Mutations in an antibody Fv modelled against a mercuric resistance operon regulatory protein

The binder covered a largely helical, arginine-rich surface of the target, together with an adjoining loop. The target was the mercuric resistance operon regulatory protein of Alphaproteobacteria, possibly a single domain of it. All structures and binding outcomes described here were computed, and nothing was measured experimentally.

Target sequence: MRIGELADKSGVSRDTIRFYERNGLISSTTGESDTNNYRDYPDHNLELLGFFTKARDAGMSIADLRDIIETMNGSCDRSEAAQVIRNKIDDLKTRADQIARVVTFLEQSLENR

Starting Fv: VH: QVQLQQSGAELVKPGASVKLSCKASGYSFIDDLIYWVKQRPGQGLEWIGEILTDDGETNFNEKFKSKATLTVDKSSSTAYMQLSSLTSEDSAVYYCTRSFYFEYWGQGTLVTVSA VL: DIQMTQSPASLSVSVGETVTITCRASENVGNDLAWYQQKQGKSPQLLVYAASNLADGVPSRFSGSGSGTQYSLKINSLQSEDFGSYYCQHDDAKTTTFGGGTKLEIK

The two are predicted to dock like this:
């Protein structure tokens, strides 16, 4: 799909899509040489952008996302790849526990006698 | 409206550093990209790099990666560029821009490096 | 890296003439090509984005076209306010590159 359609469907601005592409988070191909010069973004980029939006909202950095994508692209062995992903999962779980504690504190404040 | 207000002209000595500012107004300084562009006197335009205002992640033209440092201060809606180890080659007008297609430009900051 | 060759480097023309400026890329760059106008002592201003789309407030006498490795900016019926410098700019997946510029002067 073209960048305009990708932006509309994902809710991610064109600027952010191109920034992600420069960081290797998503990819595109140029069209066939005789058809046109538009970049084609494969449909799986829509899923990636959905994940990136959720991950960023949960506090993951661009560097974190880059680490994950580089691991998935085979820049290291399978054992190292699994460990990078486990570390990111552990970081997210720690943050979720901290959020849960704040929620509990606020709920107790509402229930004060 | 959208405005990018840049800091005033700088006269500096070789070997020094300078920090330029770009204050944004008229829009939300969230999930935005600020780009920096160099123009030497009588010369064309060169892209230096870009910074994501959300968390300060950057991309650079490789030529400028060791020369320029980009930062943002979200509380003041201001982007900064520091140029280090200045030489006469760094004498130029420096612009900040906003949007992928550089729709909005600051007025430029003249940096003059003189012995 | 993609190299952008802009031609002509300068052009002397009269009001009312039609002008074409070209920008050639060293490889297929896609439609992420823009055109800017810069008047003496001023910041550049966006004219055309995505090869052929006019930016807001740009007169219809400006038009962009092209694909693959060759792109053009056309100015129909040149006006006195159109004199200045013009730059193409390509943004690929990795870098942003400007053309060398075209200075448009009054004859």
């Amino acid at each position: 799909m073209r960048i305009g359609e990708l932006a509309d469907k994902s809710g991610v601005s064109r600027d952010t899509i191109r920034f992600y592409e420069r960081n290797g988070l998503i990819s595109s191909t140029t069209g066939e040489s005789d058809t046109n010069n538009y970049r084609d973004y494969p449909d799986h980029n829509l899923e990636l952008l959905g994940f990136f939006t959720k991950a960023r909202d949960a506090g993951m950095s661009i560097a974190d996302l880059r680490d994950i994508i580089e691991t998935m692209n085979g820049s290291c062995d399978r054992s190292e790849a699994a460990q990078v992903i486990r570390n990111k999962i552990d970081d997210l779980k720690t943050r979720a526990d901290q959020i849960a504690r704040v929620v509990t504190f606020l709920e107790q404040s509402l229930e004060n006698r | 409206q959208v405005q990018l207000q840049q800091s005033g002209a700088e006269l500096v000595k070789p070997g020094a550093s300078v920090k330029l500012s770009c204050k944004a107004s008229g829009y939300s300084f969230i999930d935005d990209l600020i780009y920096w562009v160099k123009q030497r006197p009588g010369q064309g335009l060169e892209w230096i790099g870009e910074i994501l205002t959300d968390d300060g992640e950057t991309n650079f033209n490789e030529k400028f990666k060791s020369k320029a440092t980009l930062t943002v201060d979200k509380s003041s809606s201001t982007a900064y560029m520091q140029l280090s180890s200045l030489t006469s080659e760094d004498s130029a007008v420096y612009y900040c821009t906003r949007s992928f297609y550089f729709e909005y430009w600051g007025q430029g900051t003249l940096v003059t490096v003189s012995a | 890296d993609i190299q952008m060759t802009q031609s002509p480097a300068s052009l002397s023309v009269s009001v009312g003439e039609t002008v074409t400026i070209t920008c050639r890329a060293s490889e297929n760059v896609g439609n992420d090509l823009a055109w800017y106008q810069q008047k003496q002592g001023k910041s550049p201003q966006l004219l055309v984005y995505a090869a052929s789309n006019l930016a807001d407030g740009v007169p219809s006498r400006f038009s962009g076209s092209g694909s693959g490795t060759q792109y053009s900016l056309k100015i129909n019926s040149l006006q006195s306010e159109d004199f200045g410098s013009y730059y193409c700019q390509h943004d690929d997946a990795k870098t942003t590159t400007f053309g060398g510029g075209t200075k448009l002067e009054i004859k």

Residues were numbered sequentially along each chain, not by an antibody numbering scheme. Each mutant was built on the current lead, initially the starting Fv, and compared with it.

With heavy-chain Asp31→Arg introduced in CDR-H1, the predicted affinity for the target rose. The starting Fv had no reliable docked arrangement, whereas Arg31 formed a salt bridge with target Asp57. Replacing a potentially repulsive charge with a complementary one probably helped to anchor the loop. This mutant became the current lead.

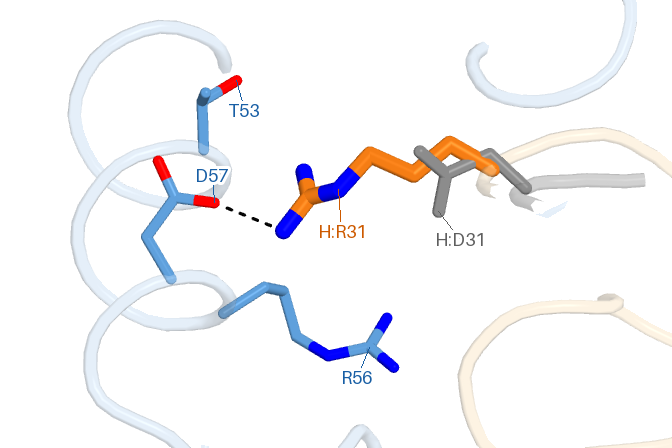
Heavy-chain Asp31→Arg with target Thr53, Arg56 and Asp57; in close-ups, the old side chain is gray, the new one orange and target residues blue. Only one of the repeated predictions is pictured each time, with dashes for its possible hydrogen bonds; only those that persist from model to model count as bonds in the text.

Modeling suggested that, upon heavy-chain Leu33→Tyr in CDR-H1, the binder lost affinity. Leu33 had rested against target Asp15 and Phe19, and the mutant could not be placed with confidence. The larger ring may not have fitted this space, and leucine was kept.

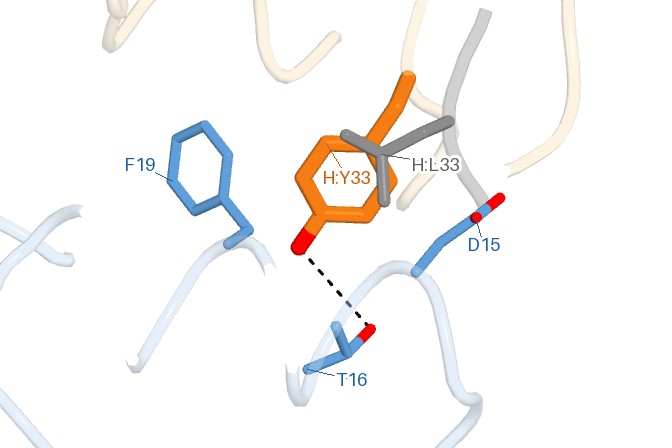
Heavy-chain Leu33→Tyr with target Asp15, Thr16 and Phe19.

Were the binder to take on heavy-chain Tyr35→Asn, also in CDR-H1, the expected result would be a loss of binding. Tyr35 had both contacted and hydrogen-bonded to target Asp15, and no dependable complex emerged without it. Asparagine was perhaps too short to reach the carboxylate. The mutation was discarded.

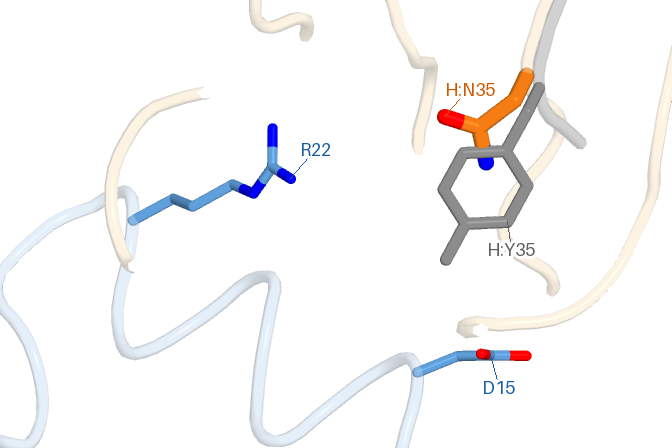
Heavy-chain Tyr35→Asn with target Asp15 and Arg22.

Light-chain Asn31→Ile, in CDR-L1, had essentially no effect on predicted binding. Asn31 had hydrogen-bonded to target Asn37 and lain against Tyr38. Isoleucine lay against both and made a main-chain hydrogen bond with the Asn37 backbone, which requires no polar side chain. It was not adopted.

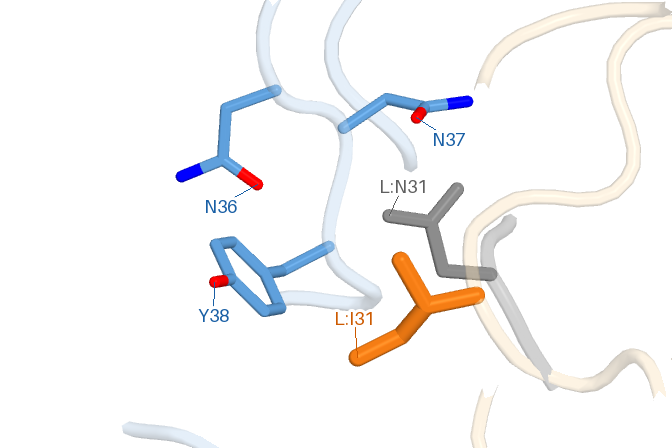
Light-chain Asn31→Ile with target Asn36, Asn37 and Tyr38.

The modelled interaction between the target and the light-chain Asn31→Ser variant was likewise unaffected. Serine only grazed target Asn37, and light-chain Asn28 also lost its hydrogen bond to that residue. Together with the isoleucine result, this suggested that the side chain here contributed little. Asn31 was retained.

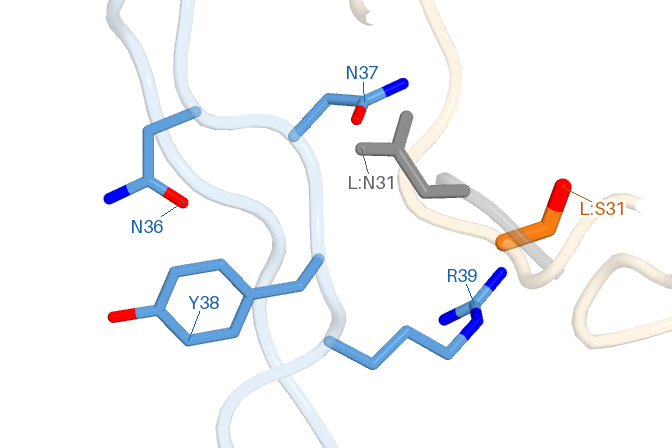
Light-chain Asn31→Ser with target Asn36, Asn37, Tyr38 and Arg39.

With heavy-chain Leu52→Met introduced in CDR-H2, the computed affinity rose. Both side chains packed against target Phe19, but new contacts appeared nearby: heavy-chain Arg31 lay against target Arg56, heavy-chain Asp55 hydrogen-bonded to the target Ile62 backbone, and heavy-chain Glu57 paired with target Arg66. The flexible, unbranched methionine may have let the loop settle more closely. This mutant became the current lead.

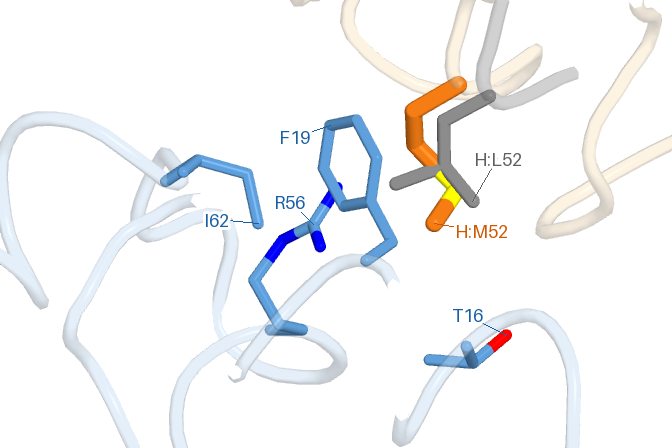
Heavy-chain Leu52→Met with target Thr16, Phe19, Arg56 and Ile62.

Modeling suggested that, upon heavy-chain Asp54→Thr in CDR-H2, the binder lost affinity. Asp54 had formed a salt bridge with target Arg56, which the neutral threonine scarcely reached. The three contacts gained with Met52 also disappeared, implying that this charge pair helped to position the surrounding residues. Asp54 was kept.

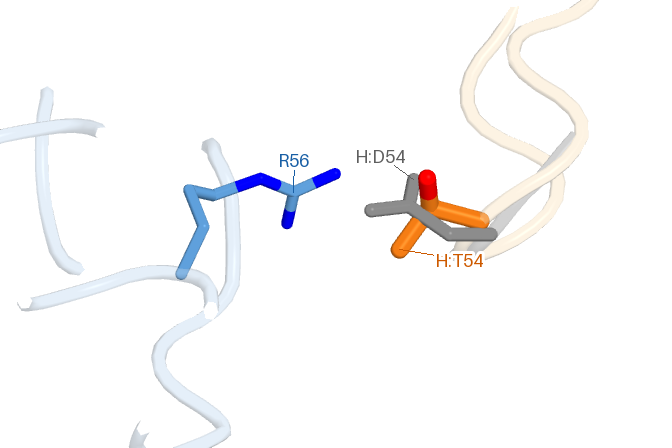
Heavy-chain Asp54→Thr with target Arg56.

Were the binder to take on light-chain Asp91→Glu in CDR-L3, no appreciable change in binding would be expected. Asp91 had formed salt bridges with target Arg18 and Arg22 and a backbone hydrogen bond to Arg18, whereas glutamate made only marginal contact with either. Light-chain Asp32 and Tyr71 lost their links to target Arg39 and Asn37, respectively, while heavy-chain Met52 gained contact with target Ile62. The contacts did not explain the neutral outcome, and the lead was unchanged.

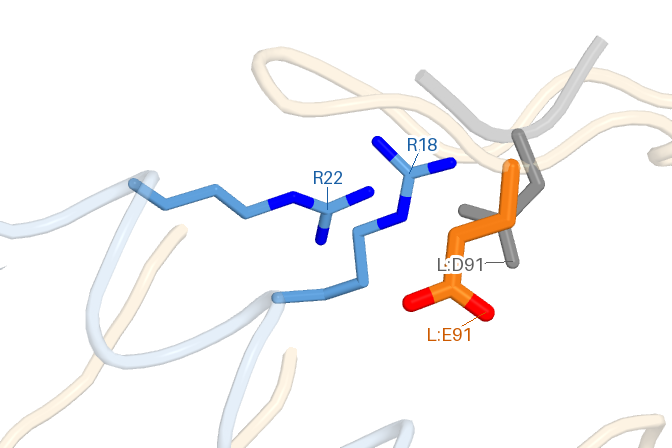
Light-chain Asp91→Glu with target Arg18 and Arg22.

Light-chain Asn28→Lys, in CDR-L1, left predicted binding about the same. Asn28 had hydrogen-bonded to target Asn37. Lysine lay along that residue and reached the backbone of target Gly31, Glu32 and Ser33, while the light-chain Val29 backbone bonded to target Asn37. Such loop contacts may have been worth little more than the water contacts they replaced. The mutation was not carried forward.

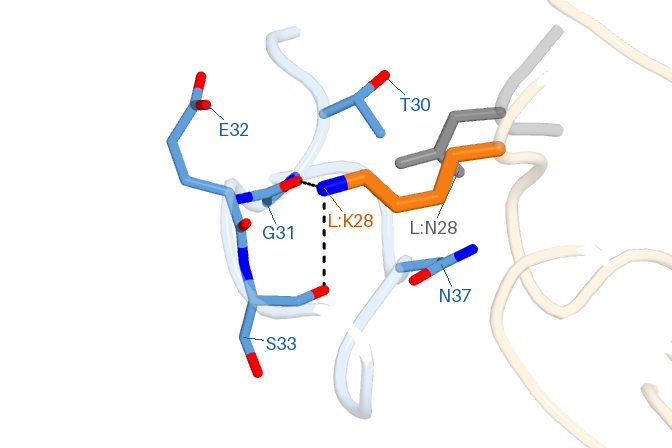
Light-chain Asn28→Lys with target Thr30, Gly31, Glu32, Ser33 and Asn37.

The modelled interaction between the target and the heavy-chain Glu57→Tyr variant benefited. In CDR-H2, Glu57 had touched target Phe19 and Ile62 and formed a salt bridge with Arg66. Tyrosine kept both nonpolar contacts and hydrogen-bonded to Arg66, although light-chain Thr96 lost a hydrogen bond to target Arg22. An aromatic ring probably suited this hydrophobic patch better than a carboxylate did. This mutant became the current lead.

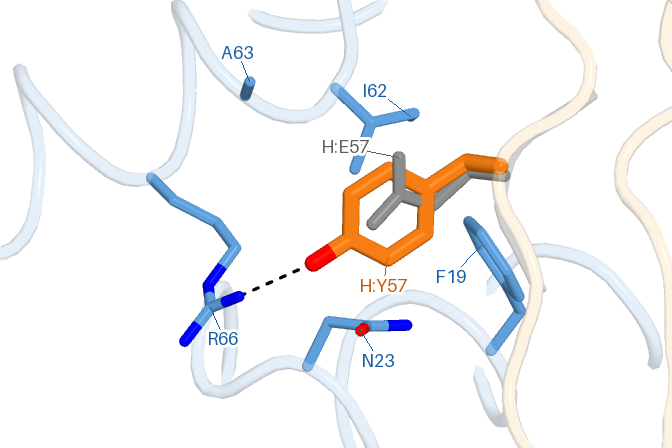
Heavy-chain Glu57→Tyr with target Phe19, Asn23, Ile62, Ala63 and Arg66.

With heavy-chain Asp55→Lys introduced in CDR-H2, the predicted affinity fell sharply. Asp55 had paired with target Arg56 and hydrogen-bonded to the Ile62 backbone, and the mutant gave no credible binding mode. Charge reversal presumably turned attraction to Arg56 into repulsion. Asp55 was retained.

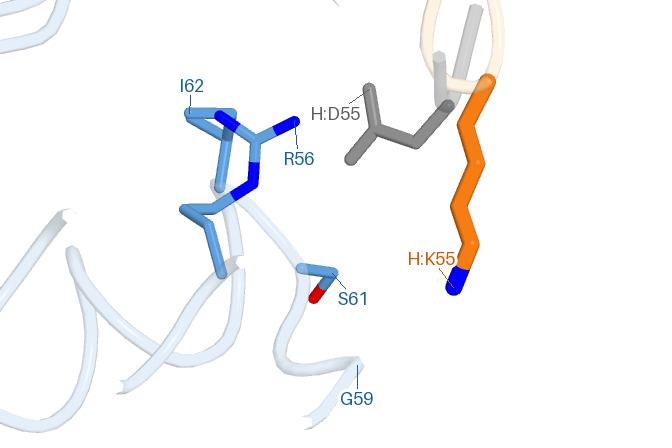
Heavy-chain Asp55→Lys with target Arg56, Gly59, Ser61 and Ile62.

Modeling suggested that, upon heavy-chain Tyr57→Leu, the binder lost affinity. Leucine still covered target Phe19 and Ile62 but could not hydrogen-bond to Arg66. Added packing of heavy-chain Tyr35 against target Asp15, and of heavy-chain Met52 against target Ile62, did not compensate. Tyrosine, which was kept, appeared to combine the separate advantages of leucine and glutamate: a nonpolar surface and a polar tip.

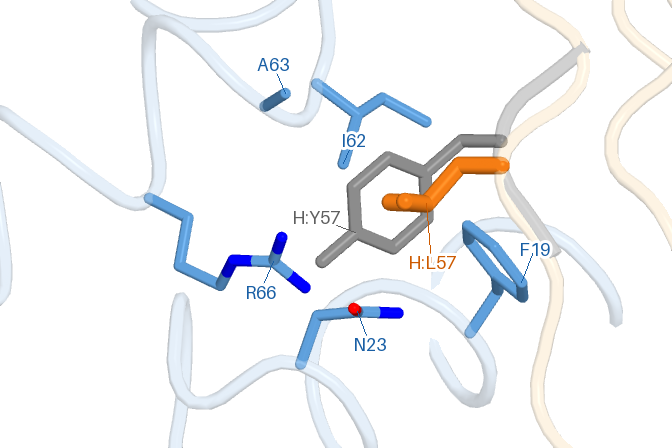
Heavy-chain Tyr57→Leu with target Phe19, Asn23, Ile62, Ala63 and Arg66.

Were the binder to take on light-chain Thr96→Phe in CDR-L3, the expected result would be a large improvement in binding. Thr96 had no persistent target contact in the current lead, whereas phenylalanine packed against target Arg22, possibly through a cation–π interaction. Heavy-chain Phe100 gained contact with target Ile3, and the backbones of light-chain Val29 and Asn31 bonded to target Arg39 and Asn37, respectively. Backbone hydrogen bonds were lost from heavy-chain Ser99 and Phe100 to target Asp15 and from light-chain Asp91 to target Arg18, suggesting that the interface had shifted. This mutant became the current lead.

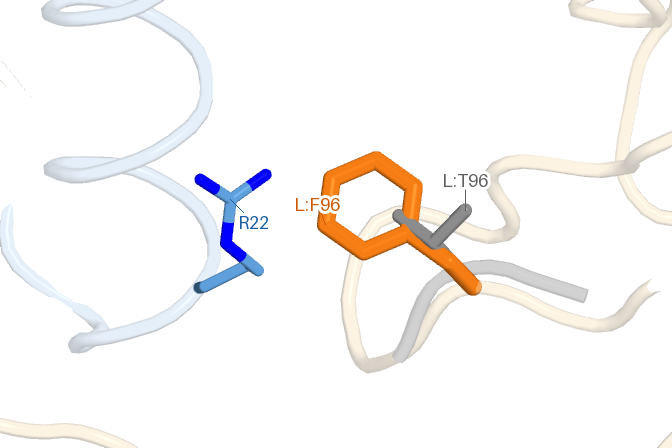
Light-chain Thr96→Phe with target Arg22.

Light-chain Gly30→Leu, in CDR-L1, had no clear effect on computed binding. Glycine had only brushed target Thr30 and Asn37, while leucine packed against Thr30 and Arg39. Light-chain Asp91 regained its backbone bond to target Arg18, but light-chain Asn28, Val29 and Asp32 each gave up a contact. Gains and losses apparently balanced, and Gly30 was kept.

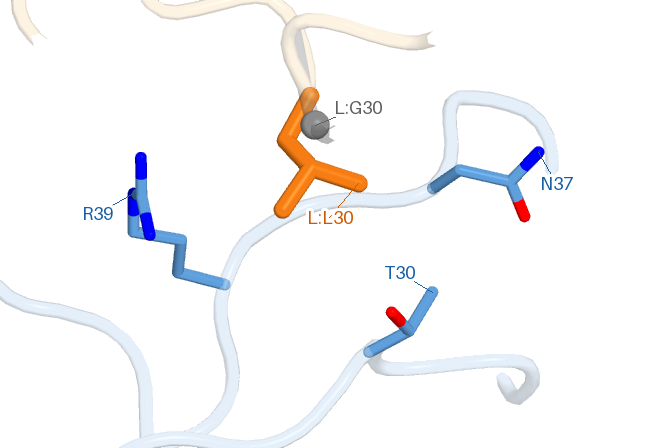
Light-chain Gly30→Leu with target Thr30, Asn37 and Arg39.

The modelled interaction between the target and the light-chain Phe96→Asn variant suffered greatly. Asparagine hardly touched target Arg22, and the backbone bonds of light-chain Val29 and Asn31 vanished. Those of heavy-chain Phe100 and light-chain Asp91 returned, and heavy-chain Asp55 met target Ser61, without offsetting the loss. Like threonine, asparagine seemed too small and polar to replace the ring, so Phe96 stayed.

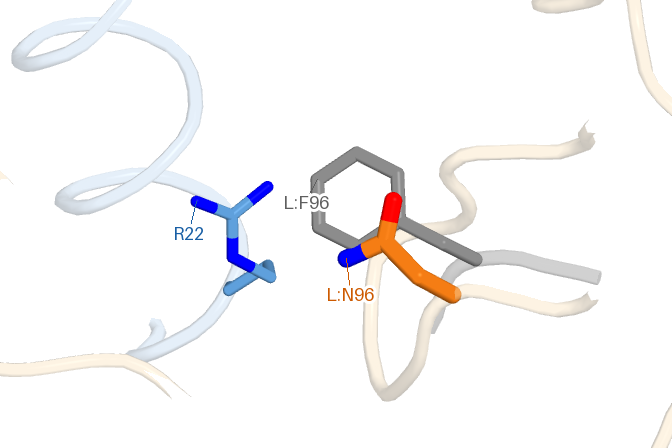
Light-chain Phe96→Asn with target Arg22.

The best design overall carried heavy-chain Asp31→Arg/Leu52→Met/Glu57→Tyr and light-chain Thr96→Phe. It had a confidently modelled interface and was predicted to bind far better than the starting Fv.

Final Fv: VH: QVQLQQSGAELVKPGASVKLSCKASGYSFIRDLIYWVKQRPGQGLEWIGEIMTDDGYTNFNEKFKSKATLTVDKSSSTAYMQLSSLTSEDSAVYYCTRSFYFEYWGQGTLVTVSA VL: DIQMTQSPASLSVSVGETVTITCRASENVGNDLAWYQQKQGKSPQLLVYAASNLADGVPSRFSGSGSGTQYSLKINSLQSEDFGSYYCQHDDAKTFTFGGGTKLEIK

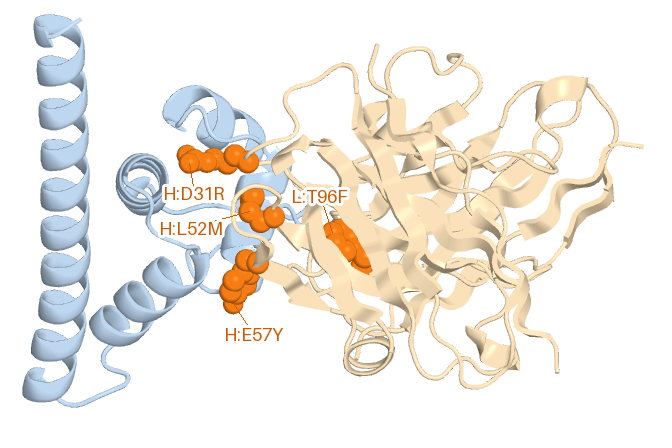
The whole final complex, with the target pale blue, the binder pale orange and side chains that differ from the start as orange spheres.

Overall, the predictions favored matched charges at target Arg56 and Asp57, with heavy-chain Asp54 and Asp55 facing the former and heavy-chain Arg31 the latter. Around target Phe19 they favored heavy-chain Leu33 and Met52, together with heavy-chain Tyr57, whose hydroxyl could reach target Arg66. Target Arg22 was best served by an aromatic ring at light-chain position 96 and also formed a salt bridge with heavy-chain Glu50. That residue was never varied, nor were heavy-chain Phe100, against target Ile3, Arg14, Asp15 and Arg18, or light-chain Asp32, paired with target Arg18 and Arg39. The mutations tried at light-chain positions 28, 30, 31 and 91 were tolerated without gain. The predictions argued against removing or reversing the negative charges beside target Arg56, enlarging heavy-chain Leu33 to tyrosine, shortening heavy-chain Tyr35 or Tyr57, and placing a small polar side chain at light-chain position 96.